An arginine on a surface loop is the most distinctive residue at this site on the target, a bacterial PemK-like protein. Its side chain offers both a positive charge and a long stalk for other groups to lie against, and its surroundings mix hydrophobic, polar and charged residues.

Target sequence: MGTSTGIALSSGLCPGGVVLLPFPFSDLSETKLRPALLIAETGRGDWICCQITSQPYADPQAVEIDDNHFAKGSLRRISYVRPGKLFTANRSLFRRSLGLISANALESIRKALIAIISSPAASA

The starting design, an 81-residue minibinder: DEERAVTRLARAAALRQFRRMRRLGLRPPPPDDDDDDWEPYNPDYAEFRRRLGGDRRLLRLAWRTFHAALYRLAAEDEAAQ

Modelled complex:
Amino acid sequence: MGTSTGIALSSGLCPGGVVLLPFPFSDLSETKLRPALLIAETGRGDWICCQITSQPYADPQAVEIDDNHFAKGSLRRISYVRPGKLFTANRSLFRRSLGLISANALESIRKALIAIISSPAASA
Amino acid sequence: DEERAVTRLARAAALRQFRRMRRLGLRPPPPDDDDDDWEPYNPDYAEFRRRLGGDRRLLRLAWRTFHAALYRLAAEDEAAQ
């Protein structure tokens, strides 16, 4: 990503887009801006998203992305898409677009998502 | 060798970041923390990119070593509290 805000939201949203949106803190304090990967639009501006983190070893199912995985923009650091942290958010929450990952990177993440959705429950 | 030099670089960076966070009253997030904050610019990562160029393997080593060291420093500090 350049040093600025990345790709403007006016250029449209598509699968593989990386956006910033507010998340509440787990400790009930405040919201903060976090990146998320756009997976699929579900209508009326709602998007299925995956959380992105900079923590390299928090999630064994995470998919690593770096500058080589971006077709446009950058997160400016090695990051990890967390397919197990799937959520829906409306585009009105998206504060900024940070970039677009490549088709190959998106496909890798989709495969990881399918594997999680298709797997048995972890505690049996 | 290269990996030893990168490890030393990353550990030094983690110590600097840990001291900065202590001065600010902040704690590094635990490895599984959903509350990881996004910053548009990370000076330690920028330094690694500058020093290591496009060598993806060494950059990954630096980044992973940095976080492991920062977490360990934070855990040791909590134990001393």

Every structure here, and every gain, loss or tie in binding, is a computational estimate rather than a measurement. Each variant is built from and compared with the best design so far, which I call the reference. Mutations are always on the binder.

## Variant 1: N42D

The short version for N42D: likely better binding. The starting design cannot be placed reliably on the target, so there are no old contacts to compare. The new Asp42, in a binder loop, only grazes target Arg77. Attraction between opposite charges may help, though so light a contact is a thin explanation. N42D is carried forward.

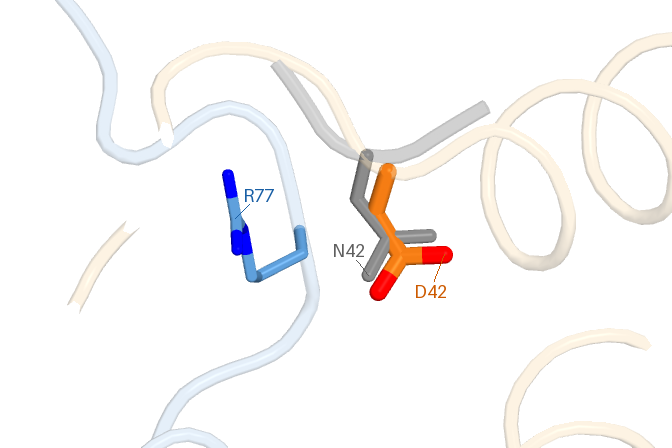
N42D near target Arg77, with the old side chain gray, the new one orange and target residues blue. Each close-up shows one of several predicted models, with close polar atoms joined by dashes; the discussion ignores those that don't recur across predictions.

## Variant 2: D33E

Per the model, D33E probably impairs recognition of the target severely. In the reference, binder loop residue Asp33 hydrogen-bonds through its backbone to target Tyr57. Glutamate keeps the charge and adds one methylene, yet the complex no longer has a dependable arrangement. A backbone contact does not readily explain that sensitivity. Asp33 stays.

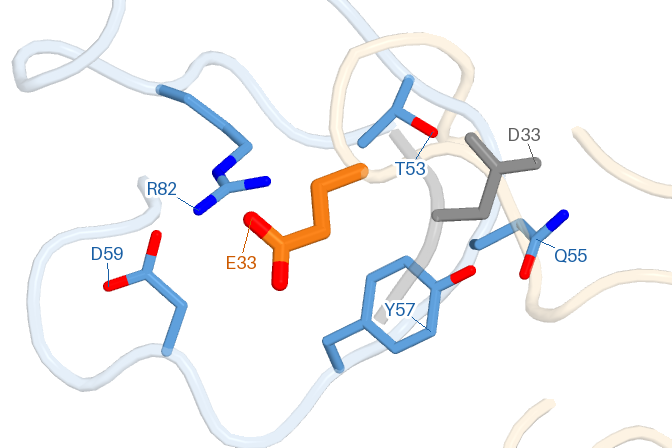
D33E laid onto the reference pose, with target Thr53, Gln55, Tyr57, Asp59 and Arg82.

## Variant 3: L26R

L26R on the binder: predicted binding up versus the reference. Neither leucine nor arginine makes a lasting target contact from this loop position. Further along, binder Asp34 switches its salt bridge from target Lys85 to Arg34, binder Asp35 loses its bridge to that arginine, and binder Asp36 loses a hydrogen bond to target Thr53. The benefit is presumably indirect, through how the loop settles. L26R joins the reference.

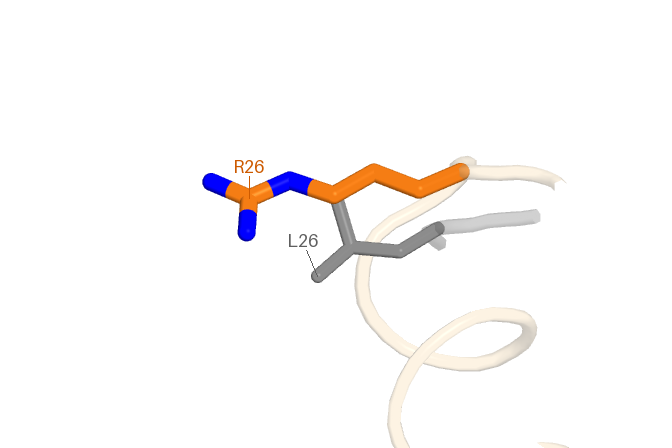
L26R, with no target residue close enough to be drawn.

## Variant 4: D33E

For binding to the target, D33E is predicted to be about neutral this time. With L26R present, binder Asp33 merely brushes target Gln55, and Glu33 brushes target Gln55 and Tyr57. A loosely engaged position plausibly has room for the extra length, so a mutation's effect can depend on its background. The reference is unchanged.

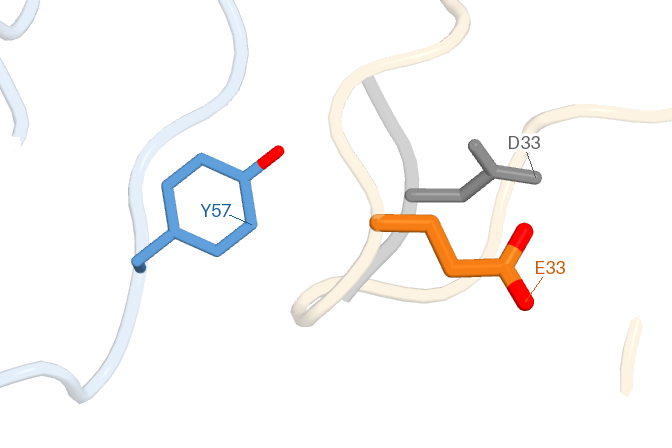
D33E beside target Tyr57.

## Variant 5: W38D/H67W

Taken as a pair, W38D/H67W appears to strongly disfavor binding in the model. Binder Trp38 sits against target Leu20, Pro35, Leu75, Arg77 and Leu98, and hydrogen-bonds to the target backbone at Leu33 and Leu75. Aspartate, small and charged, suits this mostly hydrophobic pocket poorly and holds no consistent contact.

In binder helix 3, Trp67 spreads over target Gln55, Pro56 and Tyr57, where histidine meets only Pro56. The emptied pocket is the obvious suspect, but this variant cannot divide the blame. Neither mutation is kept.

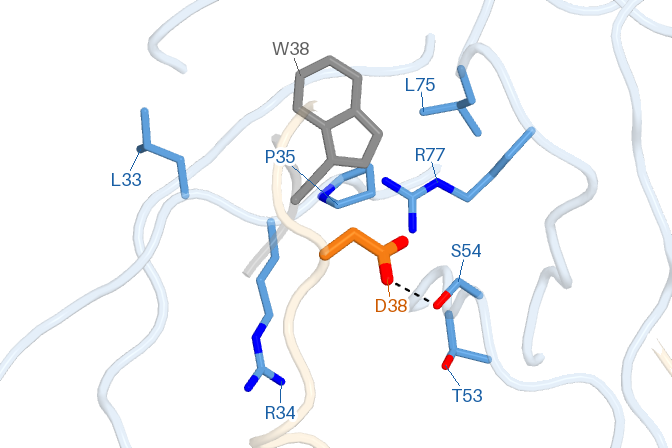
W38D with target Leu33, Arg34, Pro35, Leu75 and Arg77 among the residues drawn.

## Variant 6: L59I

The short version for L59I: likely no change in binding. Leu59, in binder helix 3, just reaches target Ile78, and isoleucine gives up that marginal contact. Binder His67 picks up a hydrogen bond to the backbone of target Ser54, without evident net benefit. The position looks peripheral, and Leu59 remains.

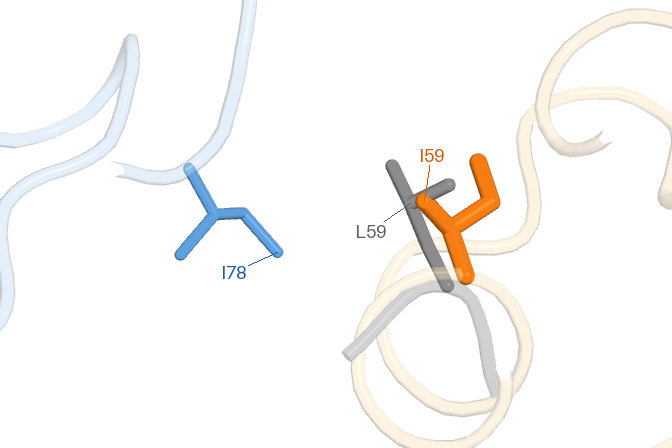
L59I next to target Ile78.

## Variant 7: H67Y

Per the model, H67Y probably does major harm to recognition of the target. Tyrosine extends the histidine's contact with target Pro56 to Gln55 and Tyr57, but the binder shifts. Binder Trp38 loses target Leu20 and its backbone pairing with target Leu33, and binder Asp34 loses its salt bridge to target Arg34. The larger ring seems to buy local contact at the expense of the overall fit. His67 is retained.

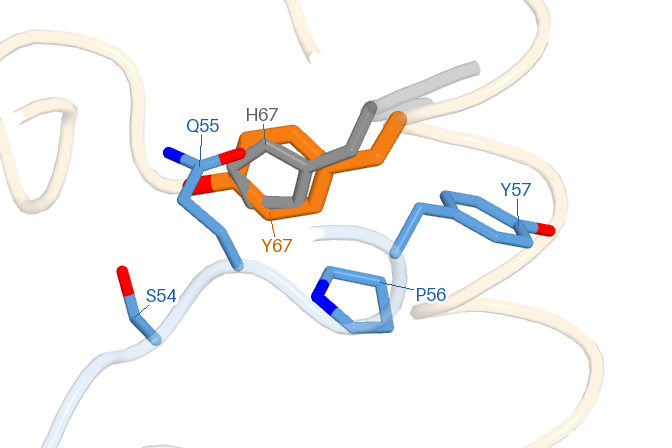
H67Y with target Ser54, Gln55, Pro56 and Tyr57.

## Variant 8: E39D/R60E

E39D/R60E on the binder: predicted binding sharply down versus the reference, with no reliable placement. Binder loop residue Glu39 uses its backbone to hydrogen-bond to target Arg77, while Arg60 in binder helix 3 forms a salt bridge with target Glu64. Reversing that charge would put two carboxylates face to face, although shortening residue 39 could also contribute. Both are dropped.

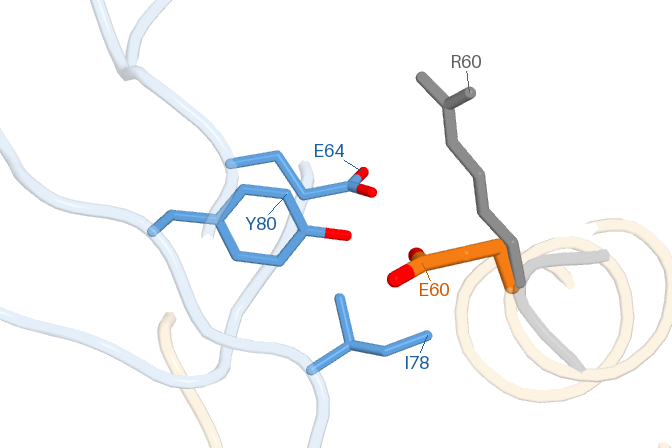
R60E laid onto the reference pose, with target Glu64, Ile78 and Tyr80.

## Variant 9: W38D

Taken on its own, W38D appears to disfavor computed binding heavily. With the indole gone from the pocket around target Leu20, Pro35, Leu75, Arg77 and Leu98, the binder finds no convincing position. This isolates the tryptophan's importance, probably because a carboxylate covers little nonpolar surface and is costly to strip of water. Trp38 stays.

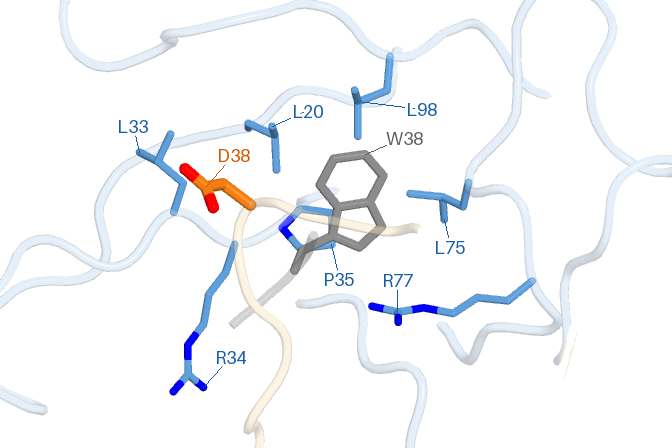
W38D among target Leu20, Leu33, Pro35, Leu75, Arg77 and Leu98.

## Variant 10: W63M

For binding to the target, W63M is expected to be highly detrimental. Trp63, in binder helix 3, lies against target Arg77 and Ile78 and hydrogen-bonds to the target backbone at Ser54 and Ile78. Methionine is hydrophobic too, but has neither the rigid flat face nor the ring NH, which may be why the complex becomes poorly defined. The reference keeps Trp63.

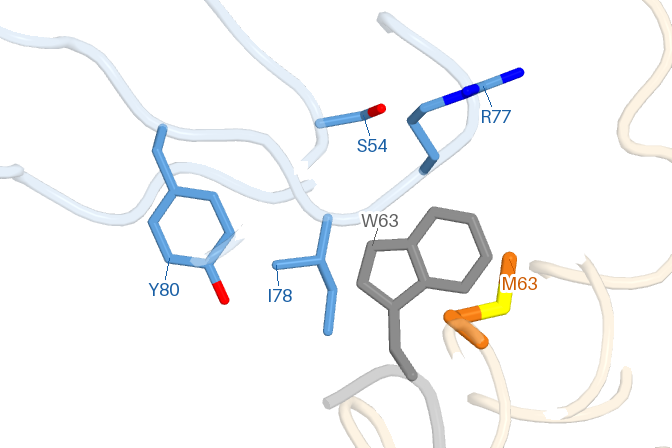
W63M with target Ser54, Arg77, Ile78 and Tyr80.

## Variant 11: R60H

The short version for R60H: likely worse binding. Histidine replaces the salt bridge to target Glu64 with hydrogen bonds to target Glu64 and Asp66, and also meets target Ile78. Binder Arg64 takes up a bridge to Glu64, and binder Asp35 settles against target Phe25. Even so, a short, mostly neutral ring seems a poor substitute for a long cation beside these acids. Arg60 remains.

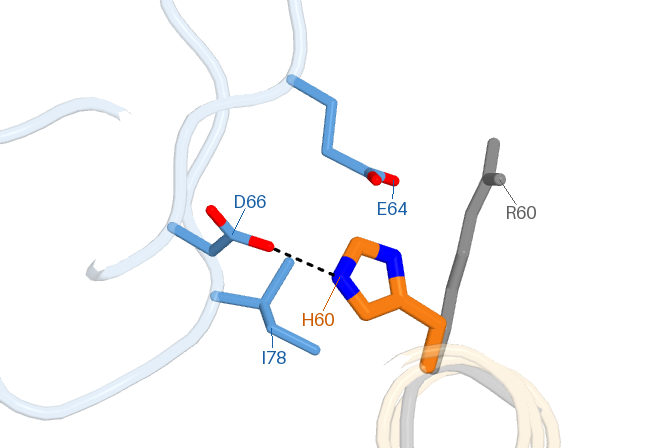
R60H with target Glu64, Asp66 and Ile78.

## Variant 12: D36S/A68K

Per the model, D36S/A68K probably enhances recognition of the target. In the binder loop, Asp36 hardly reaches target Arg34, whereas Ser36 hydrogen-bonds to it through the backbone. In helix 3, Ala68 has no stable partner, but the longer lysine rests against target Tyr57.

The loop's charges also re-pair. Binder Asp33 takes over from Asp34 in bridging to target Arg34, and binder Asp35 bridges to target Lys32. Thinning a crowded run of acids may let the others align better, but either mutation could account for the gain. Both are carried forward.

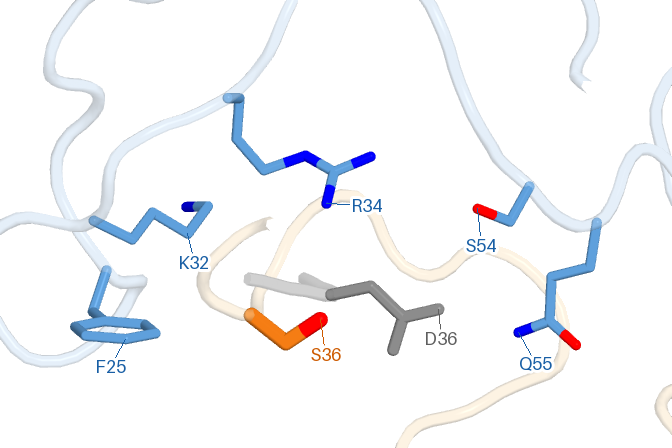
D36S with target Phe25, Lys32, Arg34, Ser54 and Gln55.

## Variant 13: D34E/E39D

D34E/E39D on the binder: modelled binding far below the reference. Binder Asp34 has a salt bridge to target Arg82 and a backbone hydrogen bond to target Lys32, and binder Glu39 has its backbone bond to target Arg77. Both swaps preserve charge, yet no trustworthy pose survives, suggesting that side-chain length matters. E39D has now appeared in two damaging pairs, but never alone, so its role is unresolved. Neither is kept.

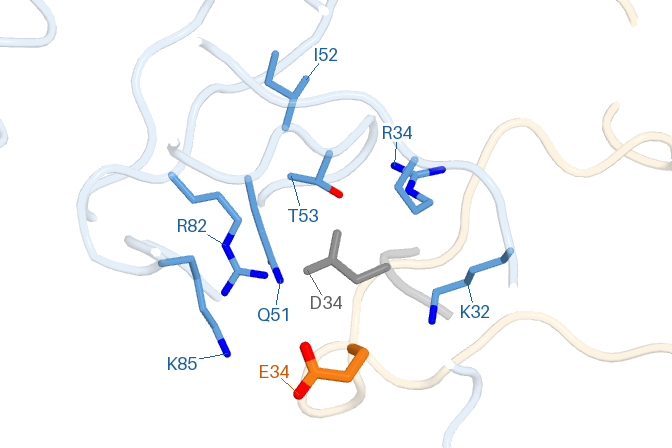
D34E laid onto the reference pose, with target residues including Lys32, Arg34, Arg82 and Lys85.

## Variant 14: D33S

For binding to the target, D33S is predicted to be detrimental. In this reference, binder Asp33 is well engaged, with a salt bridge to target Arg34, hydrogen bonds to target Thr53 and Ser54, and packing that extends to Gln55. Serine sustains none of these. Despite some new contacts elsewhere, binder Asp37 and Trp38 also lose their hydrogen bonds to the backbone of target Leu33, so the carboxylate may help hold the loop in register. Asp33 stays.

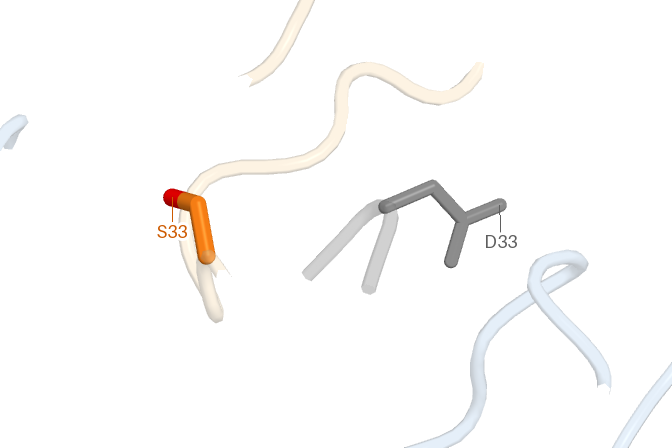
D33S with the old binder laid onto the new pose and no target residue near enough to be drawn.

## Variant 15: S36Y/H67Q

Taken together, S36Y and H67Q appear to weaken predicted binding greatly. Binder Tyr36 loses serine's backbone hydrogen bond to target Arg34 and only skims that residue. Binder Gln67 hydrogen-bonds to target Gln55, which histidine leans against in this reference. Added bulk in the loop or the loss of a ring on the helix could be responsible, and the modest contact changes do not settle it. Both are discarded.

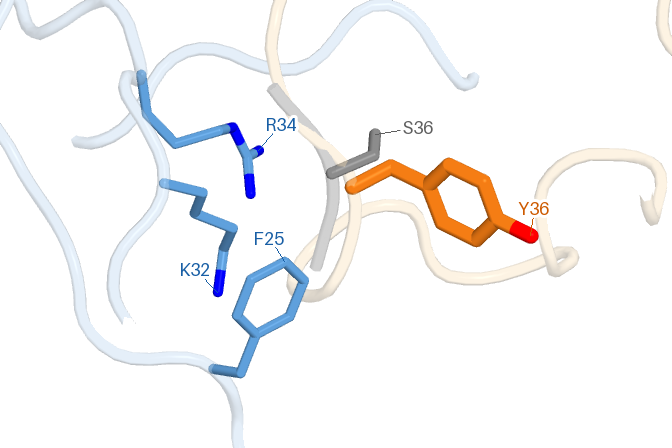
S36Y with target Phe25, Lys32 and Arg34.

## Variant 16: D35P/D37N

The short version for D35P/D37N: likely much worse binding. Binder Asn37 preserves aspartate's contacts with target Lys32 and the Leu33 backbone. Binder Pro35, however, trades a hydrogen bond to target Ser26 and a salt bridge to target Lys32 for contact with Gln55. Binder Pro40 also loses its backbone bond to target Arg77. Proline's rigidity is a plausible cause, but the pair removes two negative charges near basic residues as well. The reference stands.

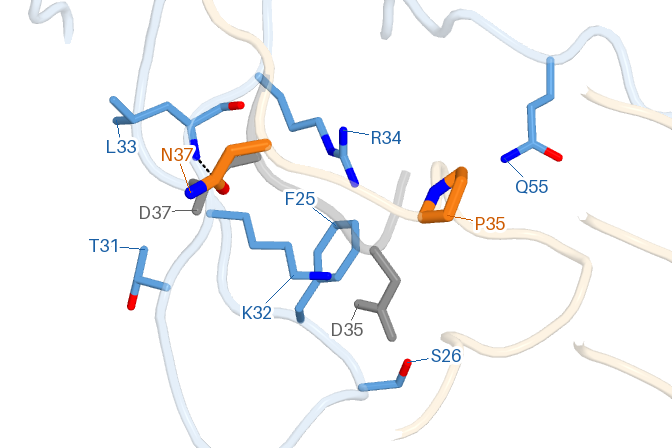
D35P and D37N with target Phe25, Ser26, Lys32, Leu33, Arg34 and Gln55.

## Variant 17: P30R/D35E

Per the model, P30R/D35E probably improves recognition of the target. Binder loop residue Arg30 gives up proline's backbone hydrogen bond to target Gln55 and makes only glancing contact. Binder Glu35 leaves target Ser26 and Lys32 for a salt bridge with Arg34 and hydrogen bonds to Thr53 and the Ser54 backbone.

Meanwhile, binder Asp33 releases target Arg34, and binder Asp34 engages target Phe25 and Ser26. The longer glutamate seems to inherit Asp33's job, though its effect is not separated from that of P30R. Both enter the reference.

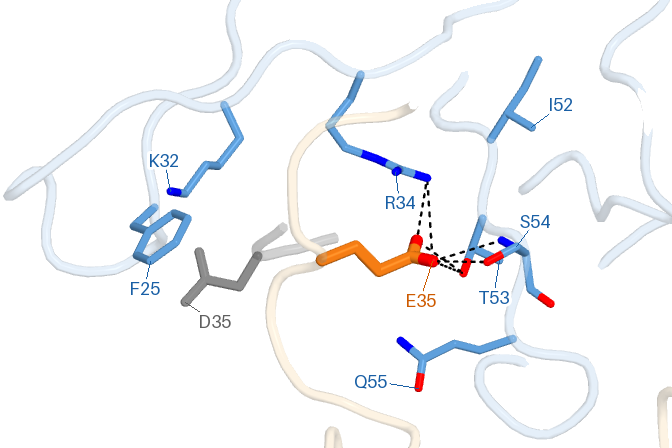
D35E with target residues including Lys32, Arg34, Thr53, Ser54 and Gln55.

## Variant 18: H67Q

H67Q on the binder: expected binding steeply down versus the reference. Binder His67 rests on target Pro56, and with glutamine the model cannot settle on a pose. Glutamine can mimic some of histidine's hydrogen bonding but has no ring to lay against proline. Given the tyrosine result, I infer that both flatness and small size matter. His67 is retained.

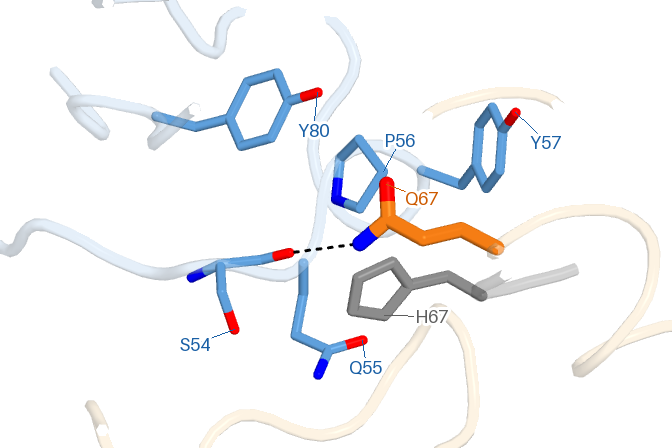
H67Q with target Ser54, Gln55, Pro56, Tyr57 and Tyr80.

## Variant 19: W38D/H67F

For binding to the target, W38D/H67F is computed to be strongly detrimental. Binder Asp38 finds a salt bridge with target Arg77 and hydrogen bonds to target Ser54, but abandons tryptophan's hydrophobic contacts. Binder Phe67 adds target Gln55 to the Pro56 contact, while binder Asp34 loses target Phe25 and Ser26. Since W38D is damaging alone in an earlier reference, this says little about phenylalanine. Neither is adopted.

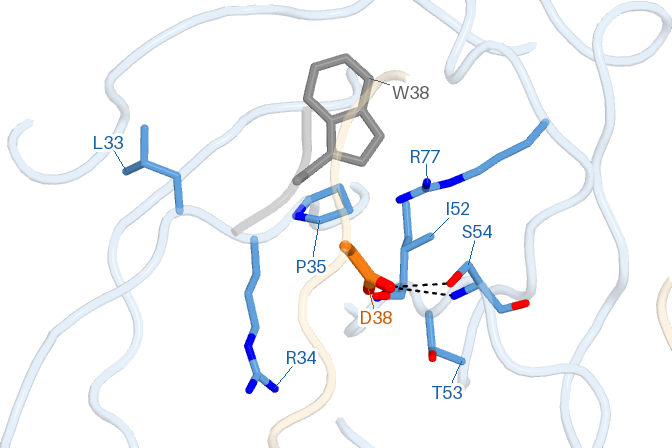
W38D with target residues including Leu33, Pro35, Ser54 and Arg77.

## What this target wants

The best design is variant 17, which carries L26R/P30R/D35E/D36S/N42D/A68K. It has a confidently modelled interface and is predicted to bind far better than the start.

Final sequence: DEERAVTRLARAAALRQFRRMRRLGRRPPRPDDDESDWEPYDPDYAEFRRRLGGDRRLLRLAWRTFHKALYRLAAEDEAAQ

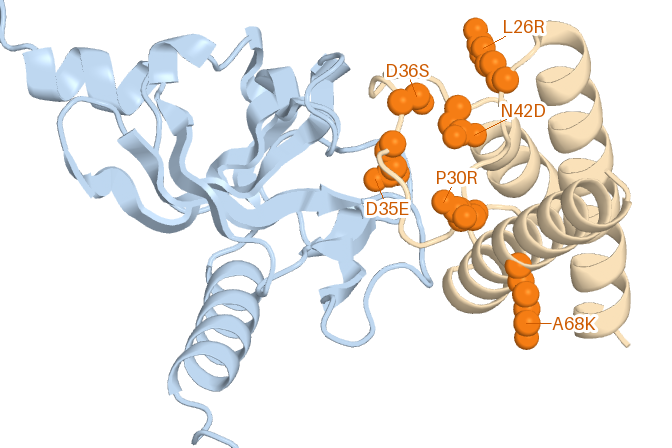
The whole final complex, with the target pale blue, the binder pale orange and side chains that differ from the start as orange spheres.

The predictions favor two binder tryptophans that both lie against target Arg77, the loop arginine. Trp38 fills the leucine-rich pocket and pairs its backbone with target Leu33, while Trp63 covers target Ile78 and hydrogen-bonds to the target backbone. Along helix 3, they also favor a compact histidine at 67 against target Pro56 and an arginine at 60 opposite target Glu64.

In the binder loop, the preference is for well-placed acids: Glu35 reaching target Arg34 and Thr53, and Asp34 beside target Phe25 and Ser26. A small serine at binder position 36 and a lysine at 68, against target Tyr57, are favored as a pair.

The predictions argue against replacing either tryptophan, removing the positive charge at 60, or putting tyrosine or glutamine at 67. Adding bulk or proline to the acidic loop also looks risky, though that evidence comes from paired mutations. Even swaps between aspartate and glutamate need checking in each new background, because the loop changes partners so readily.